Scientist: The starting design is a nanobody against a histidine kinase from Phascolarctobacterium, possibly just one domain of it.

The target is MTEKVKETKVLDMEQKRADKIDKMQQFLTDNKIDCFDVQKIEDERHTTIFRSRMEVKGQILPMAVLMDDSVYIILQVQIAPQVIPEAKLPELAAAINNMNNNVRPFKFTVSEKGDFMLNACITAENNTFNPVLLNAIIGEALKFLEAQYSNIMEAIWKK

The nanobody is QVQLVESGGGLVQAGGSLRLSCAASGISVSRMSGGWYRQAPGKERELVAGIFAVDGNTYYADSVKGRFTISRDNAKNTVYLQMNSLKPEDTAVYYCAARIYRSDEAQYWGQGTQVTVSS

The two are predicted to dock like this:
Amino acid sequence: MTEKVKETKVLDMEQKRADKIDKMQQFLTDNKIDCFDVQKIEDERHTTIFRSRMEVKGQILPMAVLMDDSVYIILQVQIAPQVIPEAKLPELAAAINNMNNNVRPFKFTVSEKGDFMLNACITAENNTFNPVLLNAIIGEALKFLEAQYSNIMEAIWKK
Amino acid sequence: QVQLVESGGGLVQAGGSLRLSCAASGISVSRMSGGWYRQAPGKERELVAGIFAVDGNTYYADSVKGRFTISRDNAKNTVYLQMNSLKPEDTAVYYCAARIYRSDEAQYWGQGTQVTVSS
């Protein structure tokens, strides 16, 4: 009984992850998108990372889509790596909060390594992951960054 | 200890060009995000251009975009600011700055080099 219940739960988690990955790979194939590199991480949630890039104002920004055993799908865009020292974070926090209040599908954060990041979280349950929605969120992020790049960089580099 | 030394400033006529150099010691320029700031008399110091360590991406203030170019030369351990089509309003002391991951300092500063653009 106990061993059969644990085995069933593991299969359900693996199926949830595999469904998201399969749908993403099918979407990329169907649309002839070949710019993603796929990496599997040896971690507790069996994370798979789809890595690509986003071009904003002529600058190439690393982008990643993370899928794991959970219902979550995480989009990350690295806007400015390792440039925000801890001492500057309090001054930047108000600007970040203001930007976050003016967007719905994603948020801006500073990582513990001092990276300025854009993040989105999409939920998918029971074969409901929609790669078209993810692609639309990526497009919305690109449009926002194109419009706000100068303002973001001024805030990041403020003395 | 990290040190930044600017050079290449001077007097130039409007429309002219200058190249500023920022020689770094105590750190490789490949591991620092470099910035050029300027300060005109009676004004606050402002960012002119930046270059990021990890990805080499650049940023320019709107007032200099298309006229100024930031770059780095890892072999010479130097960050450059190429300034073209100079205007009298570009007159300022120009400072090199460095941001270093895991440093106790917010950023390191050079001593500055004067740029004067005559009409």
């Amino acid at each position: 009984m106990t061993e059969k219940v644990k085995e069933t739960k593991v299969l359900d988690m693996e199926q949830k992850r595999a469904d998201k990955i399969d749908k993403m790979q099918q979407f990329l194939t169907d649309n002839k998108i070949d710019c993603f590199d796929v990496q599997k991480i040896e971690d507790e949630r069996h994370t798979t990372i789809f890595r690509s890039r986003m071009e904003v104002k002529g600058q190439i920004l690393p982008m990643a889509v993370l899928m794991d055993d959970s219902v979550y799908i995480i989009l990350q865009v690295q806007i400015a790596p390792q440039v925000i020292p801890e001492a500057k974070l309090p001054e930047l926090a108000a600007a970040i909060n203001n930007m976050n209040n003016n967007v719905r599908p994603f948020k801006f954060t500073v990582s513990e390594k001092g990276d300025f990041m854009l993040n989105a979280c999409i939920t998918a349950e029971n074969n409901t992951f929609n790669p078209v929605l993810l692609n639309a969120i990526i497009g919305e992020a690109l449009k926002f960054l194109e419009a706000q790049y100068s303002n973001i960089m001024e805030a990041i580099w403020k003395k | 200890q990290v040190q930044l030394v600017e050079s290449g400033g001077g007097l130039v006529q409007a429309g002219g060009s200058l190249r500023l150099s920022c020689a770094a010691s105590g750190i490789s320029v490949s591991r620092m995000s470099g910035g050029w700031y300027r300060q005109a008399p009676g004004k606050e110091r402002e960012l002119v251009a930046g270059i990021f360590a990890v990805d080499g991406n650049t940023y320019y203030a709107d007032s200099v975009k298309g006229r100024f170019t930031i770059s780095r030369d890892n072999a010479k351990n130097t960050v450059y600011l190429q300034m073209n089509s100079l205007k009298p309003e570009d007159t300022a002391v120009y400072y090199c700055a460095a941001r270093i991951y895991r440093s106790d300092e917010a950023q390191y500063w050079g001593q500055g080099t004067q740029v004067t653009v005559s009409s």

How does it sit?

Colleague: Every structure and binding outcome here is computed, and none is measured. Numbering runs sequentially along each chain, not by an antibody scheme. The nanobody's S33, L47, F52 and R99 surround the target's helical W157, while its CDR2 and CDR3 loops reach the target's loop from P81 to P85. R99 also hydrogen-bonds to the target backbone at V83, I156, W157 and K158, but lies near the like charge of the target's K88.

Scientist: The start is the current lead, then. What does the first round do, with S33->N in CDR1 and R99->L and S103->R in CDR3?

Colleague: It comes out behind in the prediction. S33 and R99 both lay against the target's V83 and W157, while S103 had no stable partner. Leucine cannot make arginine's side-chain hydrogen bonds, but the variant has no reliable placement, so the cause stays open.

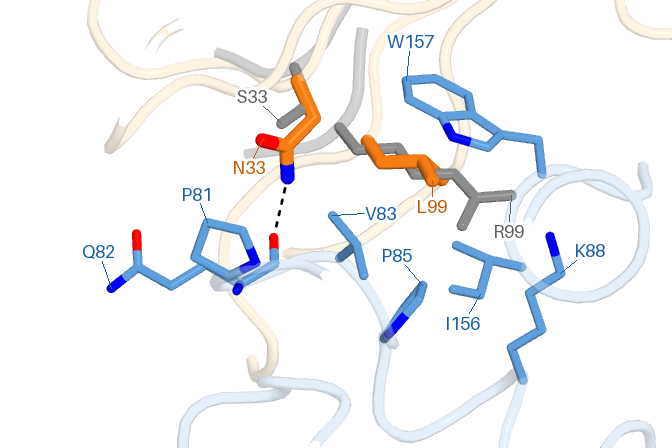
R99->L and S33->N near the target's V83 and W157, with old side chains gray, new ones orange and target residues blue. The close-ups each come from a single predicted structure, whose polar contacts are dashed; the discussion ignores those that don't recur across predictions.

Scientist: What about D55->G in CDR2, with R99->I and Y101->H in CDR3?

Colleague: Predicted affinity is about level, so the lead stays. G55 loses the target's P81, while H101 keeps its K113 and adds G114. I99 still rests against the target's V83, P85 and W157 without arginine's hydrogen bonds, suggesting those bonds are replaceable, although a new one from the nanobody's Q107 to the W157 backbone may compensate.

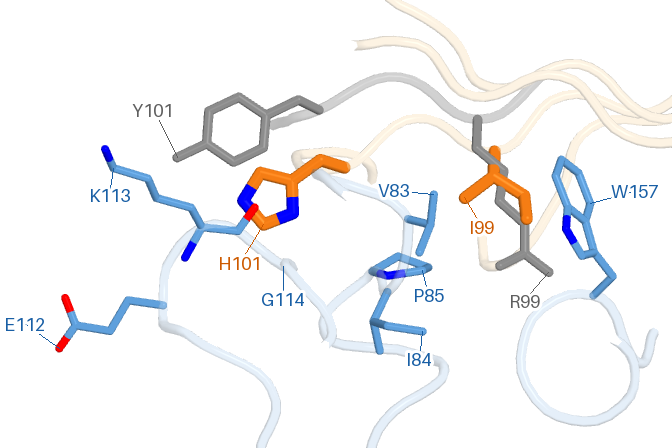
R99->I and Y101->H beside the target's V83, P85, K113 and W157.

Scientist: And D104->S alone, in CDR3?

Colleague: That is more likely to bind, by the model, and becomes the current lead. Aspartate had no lasting contact; serine just grazes the target's A87, and the nanobody's Y37 gains packing against the target's W157. Removing a negative charge near the acidic E86 of the target might help, but the contacts explain little.

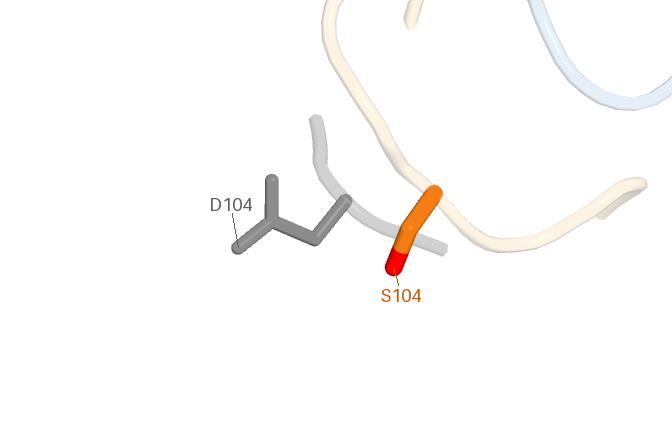
D104->S, with no target residue close enough to draw.

Scientist: Next come G35->L in CDR1 and I100->V in CDR3.

Colleague: Predicted affinity falls sharply, and the model cannot place the variant with confidence. G35 only brushed the target's W157, and I100 its P85. Leucine may crowd a space that glycine leaves open, though the substitutions cannot be separated.

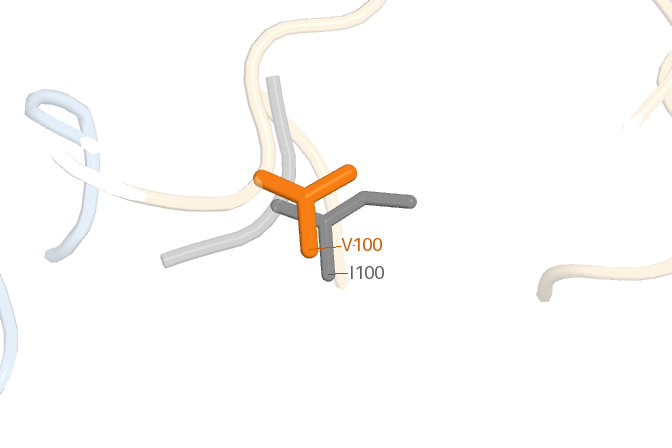
I100->V laid onto the earlier design's pose, with no target residue close enough to draw.

Scientist: How about A53->G in CDR2 with I100->L?

Colleague: The pair scores far below the lead, with no dependable pose. A53 had only marginal contact with the target's P81 and Q82, as I100 did with P85. Either might matter more for holding its own loop in shape.

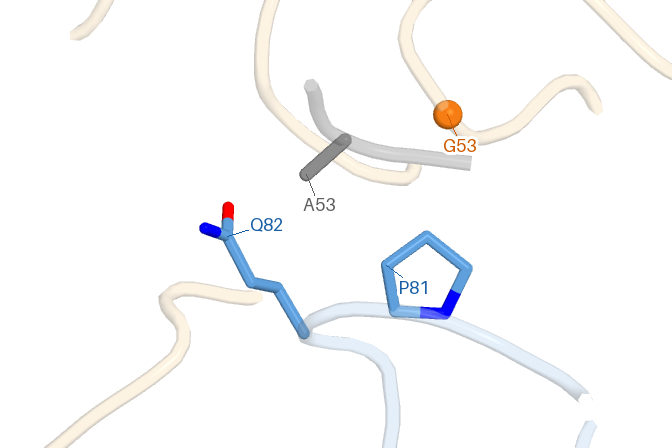
A53->G beside the target's P81 and Q82.

Scientist: What happens with S33->N and Y101->P?

Colleague: Predicted affinity rises, and both are carried forward. N33 keeps serine's contacts with the target's V83 and W157, and its longer amide adds a hydrogen bond to the Q82 backbone. Position 101 moves from the target's K113 to Q82, and proline may stiffen CDR3. Both now engage the same loop, so neither gets sole credit.

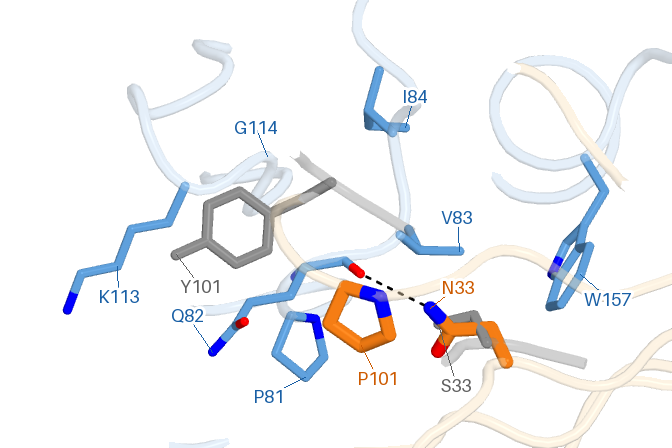
S33->N and Y101->P near the target's Q82, V83, K113 and W157.

Scientist: And S103->R by itself?

Colleague: Predicted affinity is essentially unchanged, and serine stays. Both residues merely skim the target's P85 and E86. Arginine could in principle pair with that glutamate, but no salt bridge appears.

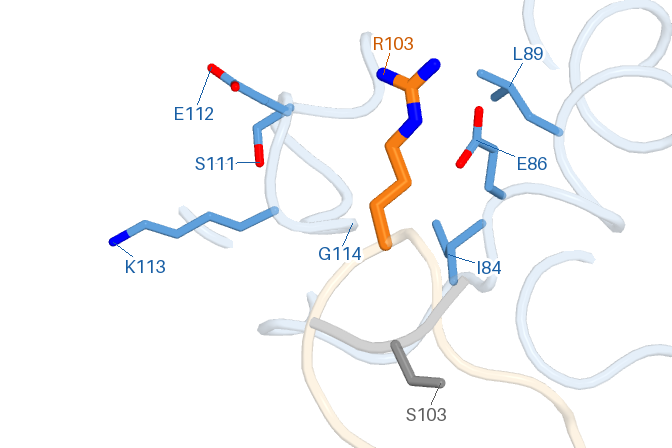
S103->R near the target's E86 and E112, with the old binder laid onto the new pose.

Scientist: What does Q107->P do in CDR3?

Colleague: It is far less likely to bind, by the model, and its placement is uncertain. Glutamine only grazed the target's K159, so there was little contact to lose. Proline restricts the backbone and removes its amide hydrogen, which may distort the base of CDR3.

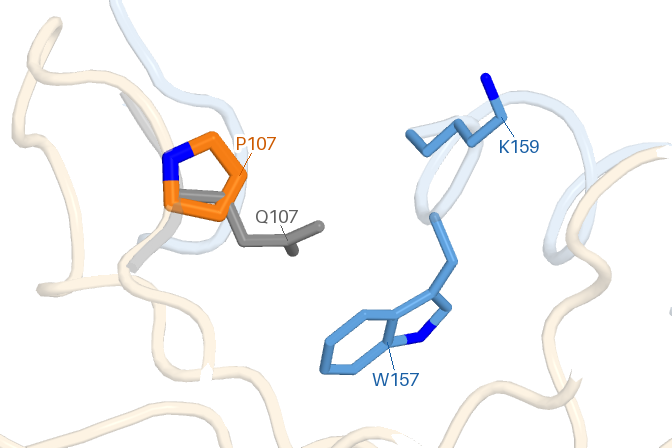
Q107->P laid onto the earlier design's pose, beside the target's W157 and K159.

Scientist: Suppose D55->N accompanies Q107->P.

Colleague: Predicted affinity decreases steeply, again without a trustworthy pose. D55 lay against the target's P81, but since the proline alone caused a large drop, this says little about asparagine.

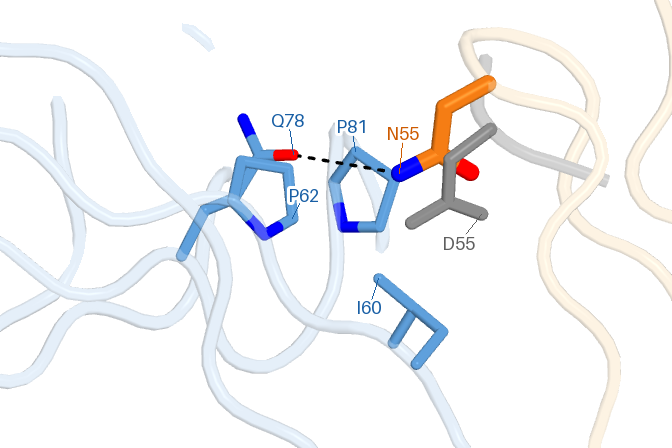
D55->N near the target's I60 and P81.

Scientist: How do V54->W and T58->S fare in CDR2?

Colleague: They come out far behind in the prediction, which settles on no clear arrangement. V54 nestled against the target's P81 and Q82, where tryptophan may be too bulky. T58 bonded to the target's Q59 through its backbone, which serine could also do, though losing the branched side chain might loosen the strand.

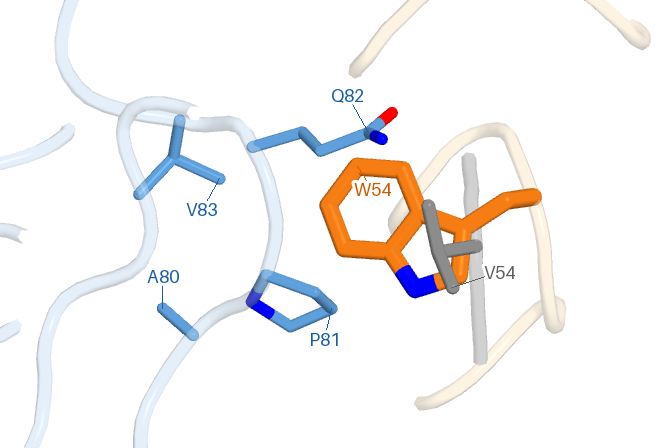
V54->W beside the target's A80, P81, Q82 and V83.

Scientist: Now take V54->I, D55->N and R99->L together.

Colleague: Predicted affinity increases, and all three join the current lead. I54 and N55 keep the old contacts on the target's P81 and Q82. L99 trades arginine's hydrogen bonds for nonpolar contact with the target's V83, P85, I156 and W157. Meanwhile the nanobody's S103 pairs backbone to backbone with the target's E86 and A87, and its Q107 bonds to the W157 backbone.

Leucine plausibly suits that greasy patch, but it isn't isolated. R99->L and S33->N both appeared in the first round's setback, so context evidently matters.

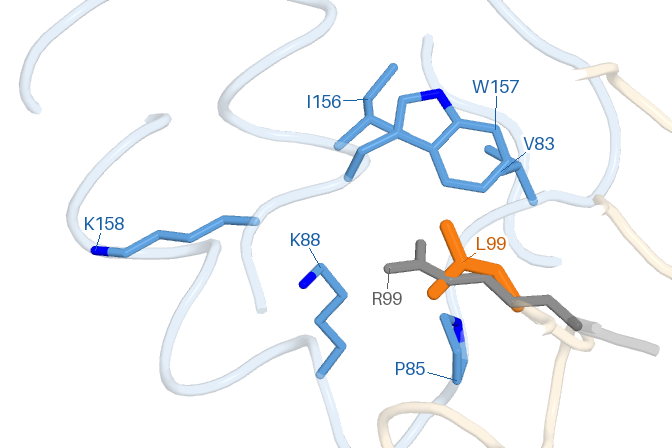
R99->L among the target's V83, P85, K88, I156 and W157.

Scientist: What of G35->Y, F52->H and L99->V?

Colleague: Predicted affinity falls a long way, and no pose is convincing. All three positions bordered the target's W157, with F52 also covering its A80, V83 and M153. Histidine is more polar, valine shorter and tyrosine much bulkier than what each replaces, so any could disturb that cluster.

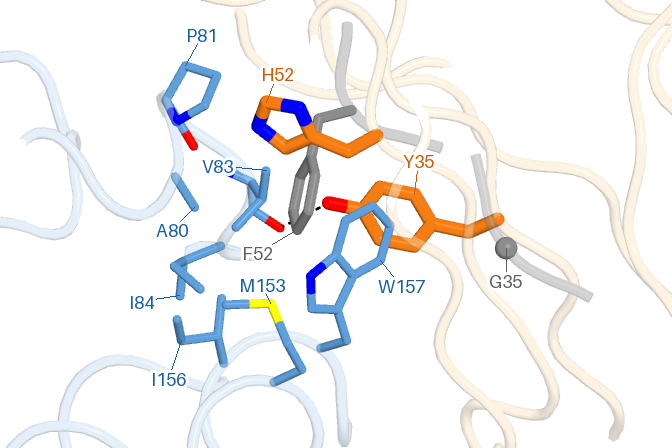
F52->H and G35->Y near the target's V83, M153 and W157.

Scientist: And P101->M?

Colleague: It comes out behind in the prediction, so proline stays. Methionine touches more, adding the target's V83, I84, P85 and G114 to Q82. Yet despite other gains, the nanobody loses S103's backbone bond to E86, L99's contact with V83 and R45's with K159. Proline's control of loop shape may be worth more than extra reach.

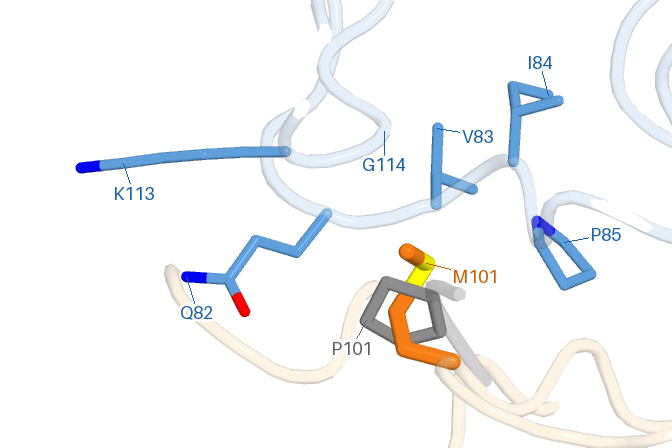
P101->M beside the target's Q82 to P85 and G114.

Scientist: How does G34->R in CDR1 do with Q107->F?

Colleague: It scores above the lead in the prediction and replaces it. Position 34 hardly meets the target's W157 before or after. Q107 had by now hydrogen-bonded to the target backbone at W157 and K158; phenylalanine gives that up and lies against K88, K158 and K159. Lysines have long hydrocarbon stems that an aromatic ring can cover.

Elsewhere, the nanobody's Y59, P101 and R102 gain the target's E154, V83 and K113 respectively, while N33 and Y37 lose packing against W157, and L99 against V83. The contacts point toward F107, though R34 may contribute.

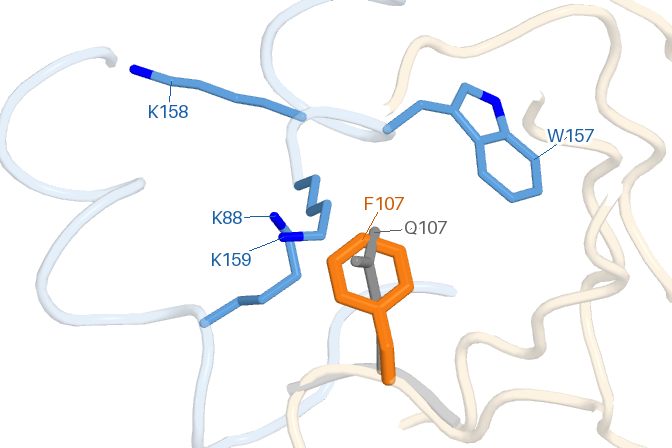
Q107->F among the target's K88, W157, K158 and K159.

Scientist: What follows from N57->P in CDR2, plus R102->D and F107->L?

Colleague: The variant is much less likely to bind, by the model, and cannot be positioned reliably. Proline removes the side chain at 57, where asparagine bonded to the target's I60 backbone. Aspartate puts a negative charge where R102 met the target's E112 and K113, and leucine removes the ring from the lysines. Any could hurt.

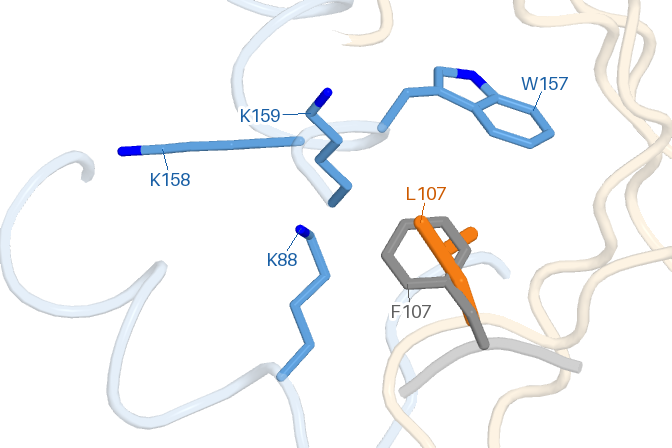
F107->L near the target's K88, W157, K158 and K159.

Scientist: And F107->L on its own?

Colleague: Predicted affinity decreases sharply. Leucine keeps the target's K159 but loses K88 and K158. The contacts that Y59, P101 and R102 gained when phenylalanine arrived also vanish, though N33 regains W157. Being hydrophobic is apparently not enough here; the broad, flat ring seems to matter. This substitution could account for the previous drop by itself.

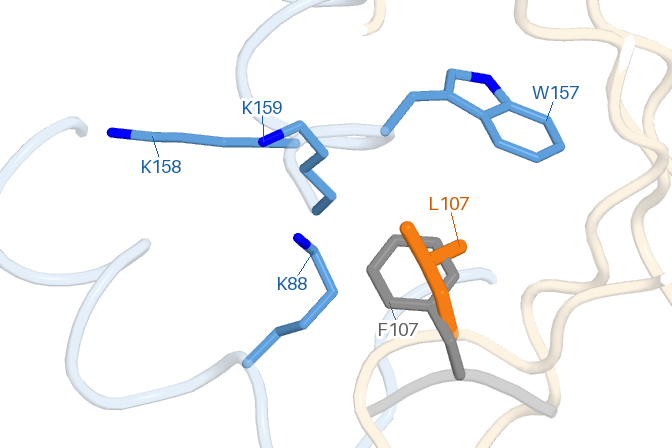
F107->L alone, beside the target's K88, W157, K158 and K159.

Scientist: What about N33->Q, G50->F in CDR2, and L99->W?

Colleague: They come out well behind in the prediction, with no credible pose. N33 bonded to the target's Q82 backbone, G50 skirted its W157, and L99 lay against P85, K88 and W157. Every replacement is larger, so crowding is a reasonable guess.

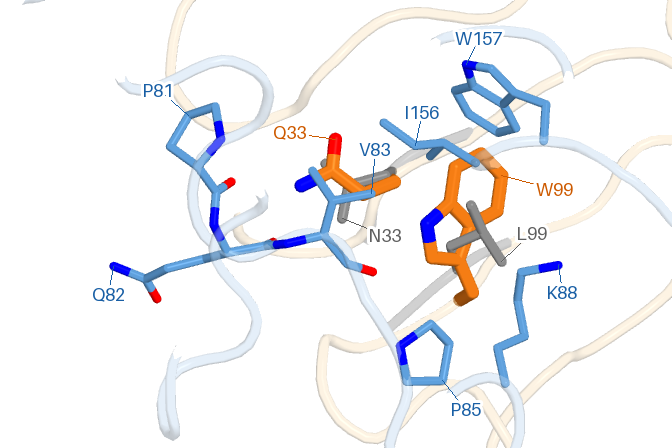
L99->W and N33->Q laid onto the earlier design's pose, near the target's Q82, P85 and W157.

Scientist: And G35->F, I54->L and R102->F?

Colleague: Predicted affinity falls heavily, and the placement is again unreliable. G35 sat at the edge of the target's W157, I54 against P81 and Q82, and R102 against E112 and K113, with a backbone bond to I84. Every enlargement of G35 has accompanied a large drop, which suggests limited room, but always alongside other substitutions.

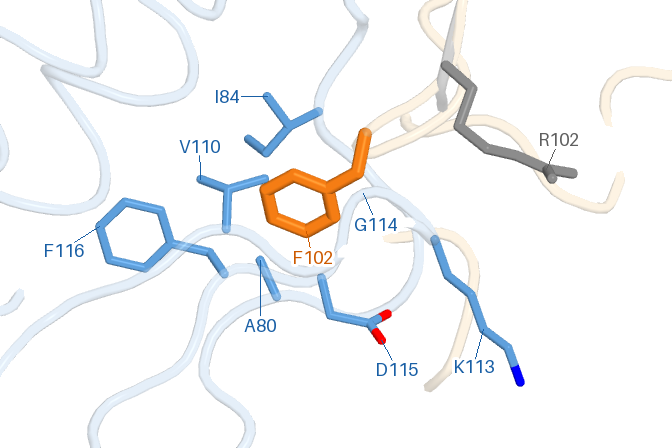
R102->F laid onto the earlier design's pose, near the target's I84, K113 and G114.

Scientist: Which design is best overall?

Colleague: The one carrying S33->N, G34->R, V54->I, D55->N, R99->L, Y101->P, D104->S and Q107->F. Its predicted affinity is far above the start's, and its modelled interface is confident.

Its sequence is QVQLVESGGGLVQAGGSLRLSCAASGISVSRMNRGWYRQAPGKERELVAGIFAINGNTYYADSVKGRFTISRDNAKNTVYLQMNSLKPEDTAVYYCAALIPRSSEAFYWGQGTQVTVSS

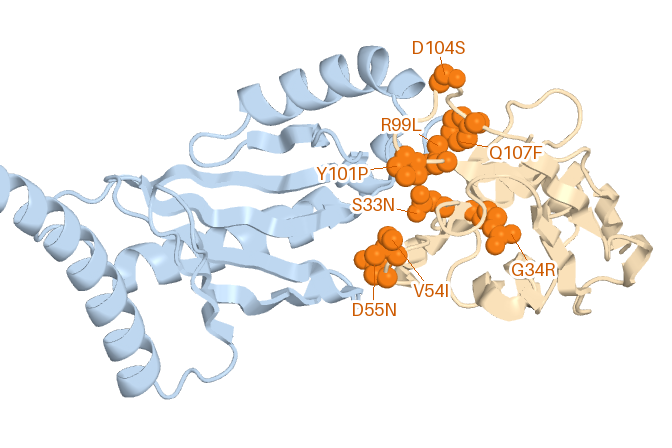
The final complex, with the target pale blue, the binder pale orange and side chains that differ from the start as orange spheres.

Scientist: So what does this target want from a binder?

Colleague: The predictions favor nonpolar cover for the target's W157, V83, M153 and P85, supplied by the nanobody's L47, F52 and L99. They favor an aromatic ring at nanobody position 107 against the target's K88, K158 and K159, with R45 and W109 also flanking K159.

Polar contacts go largely to the target's backbone: N33 to Q82, Y37 to W157, N57 to I60, R102 to I84, and S103 to E86 and A87. The nanobody's best version also has a medium branched side chain at 54, proline at 101 and a small neutral residue at 104.

The clearest things to avoid in the nanobody are proline or leucine at 107 and methionine in place of P101. Bulk at 35 or 50, tryptophan at 54 or 99, and changes to I100 also look unfavorable in the predictions, though that evidence comes only from combined substitutions.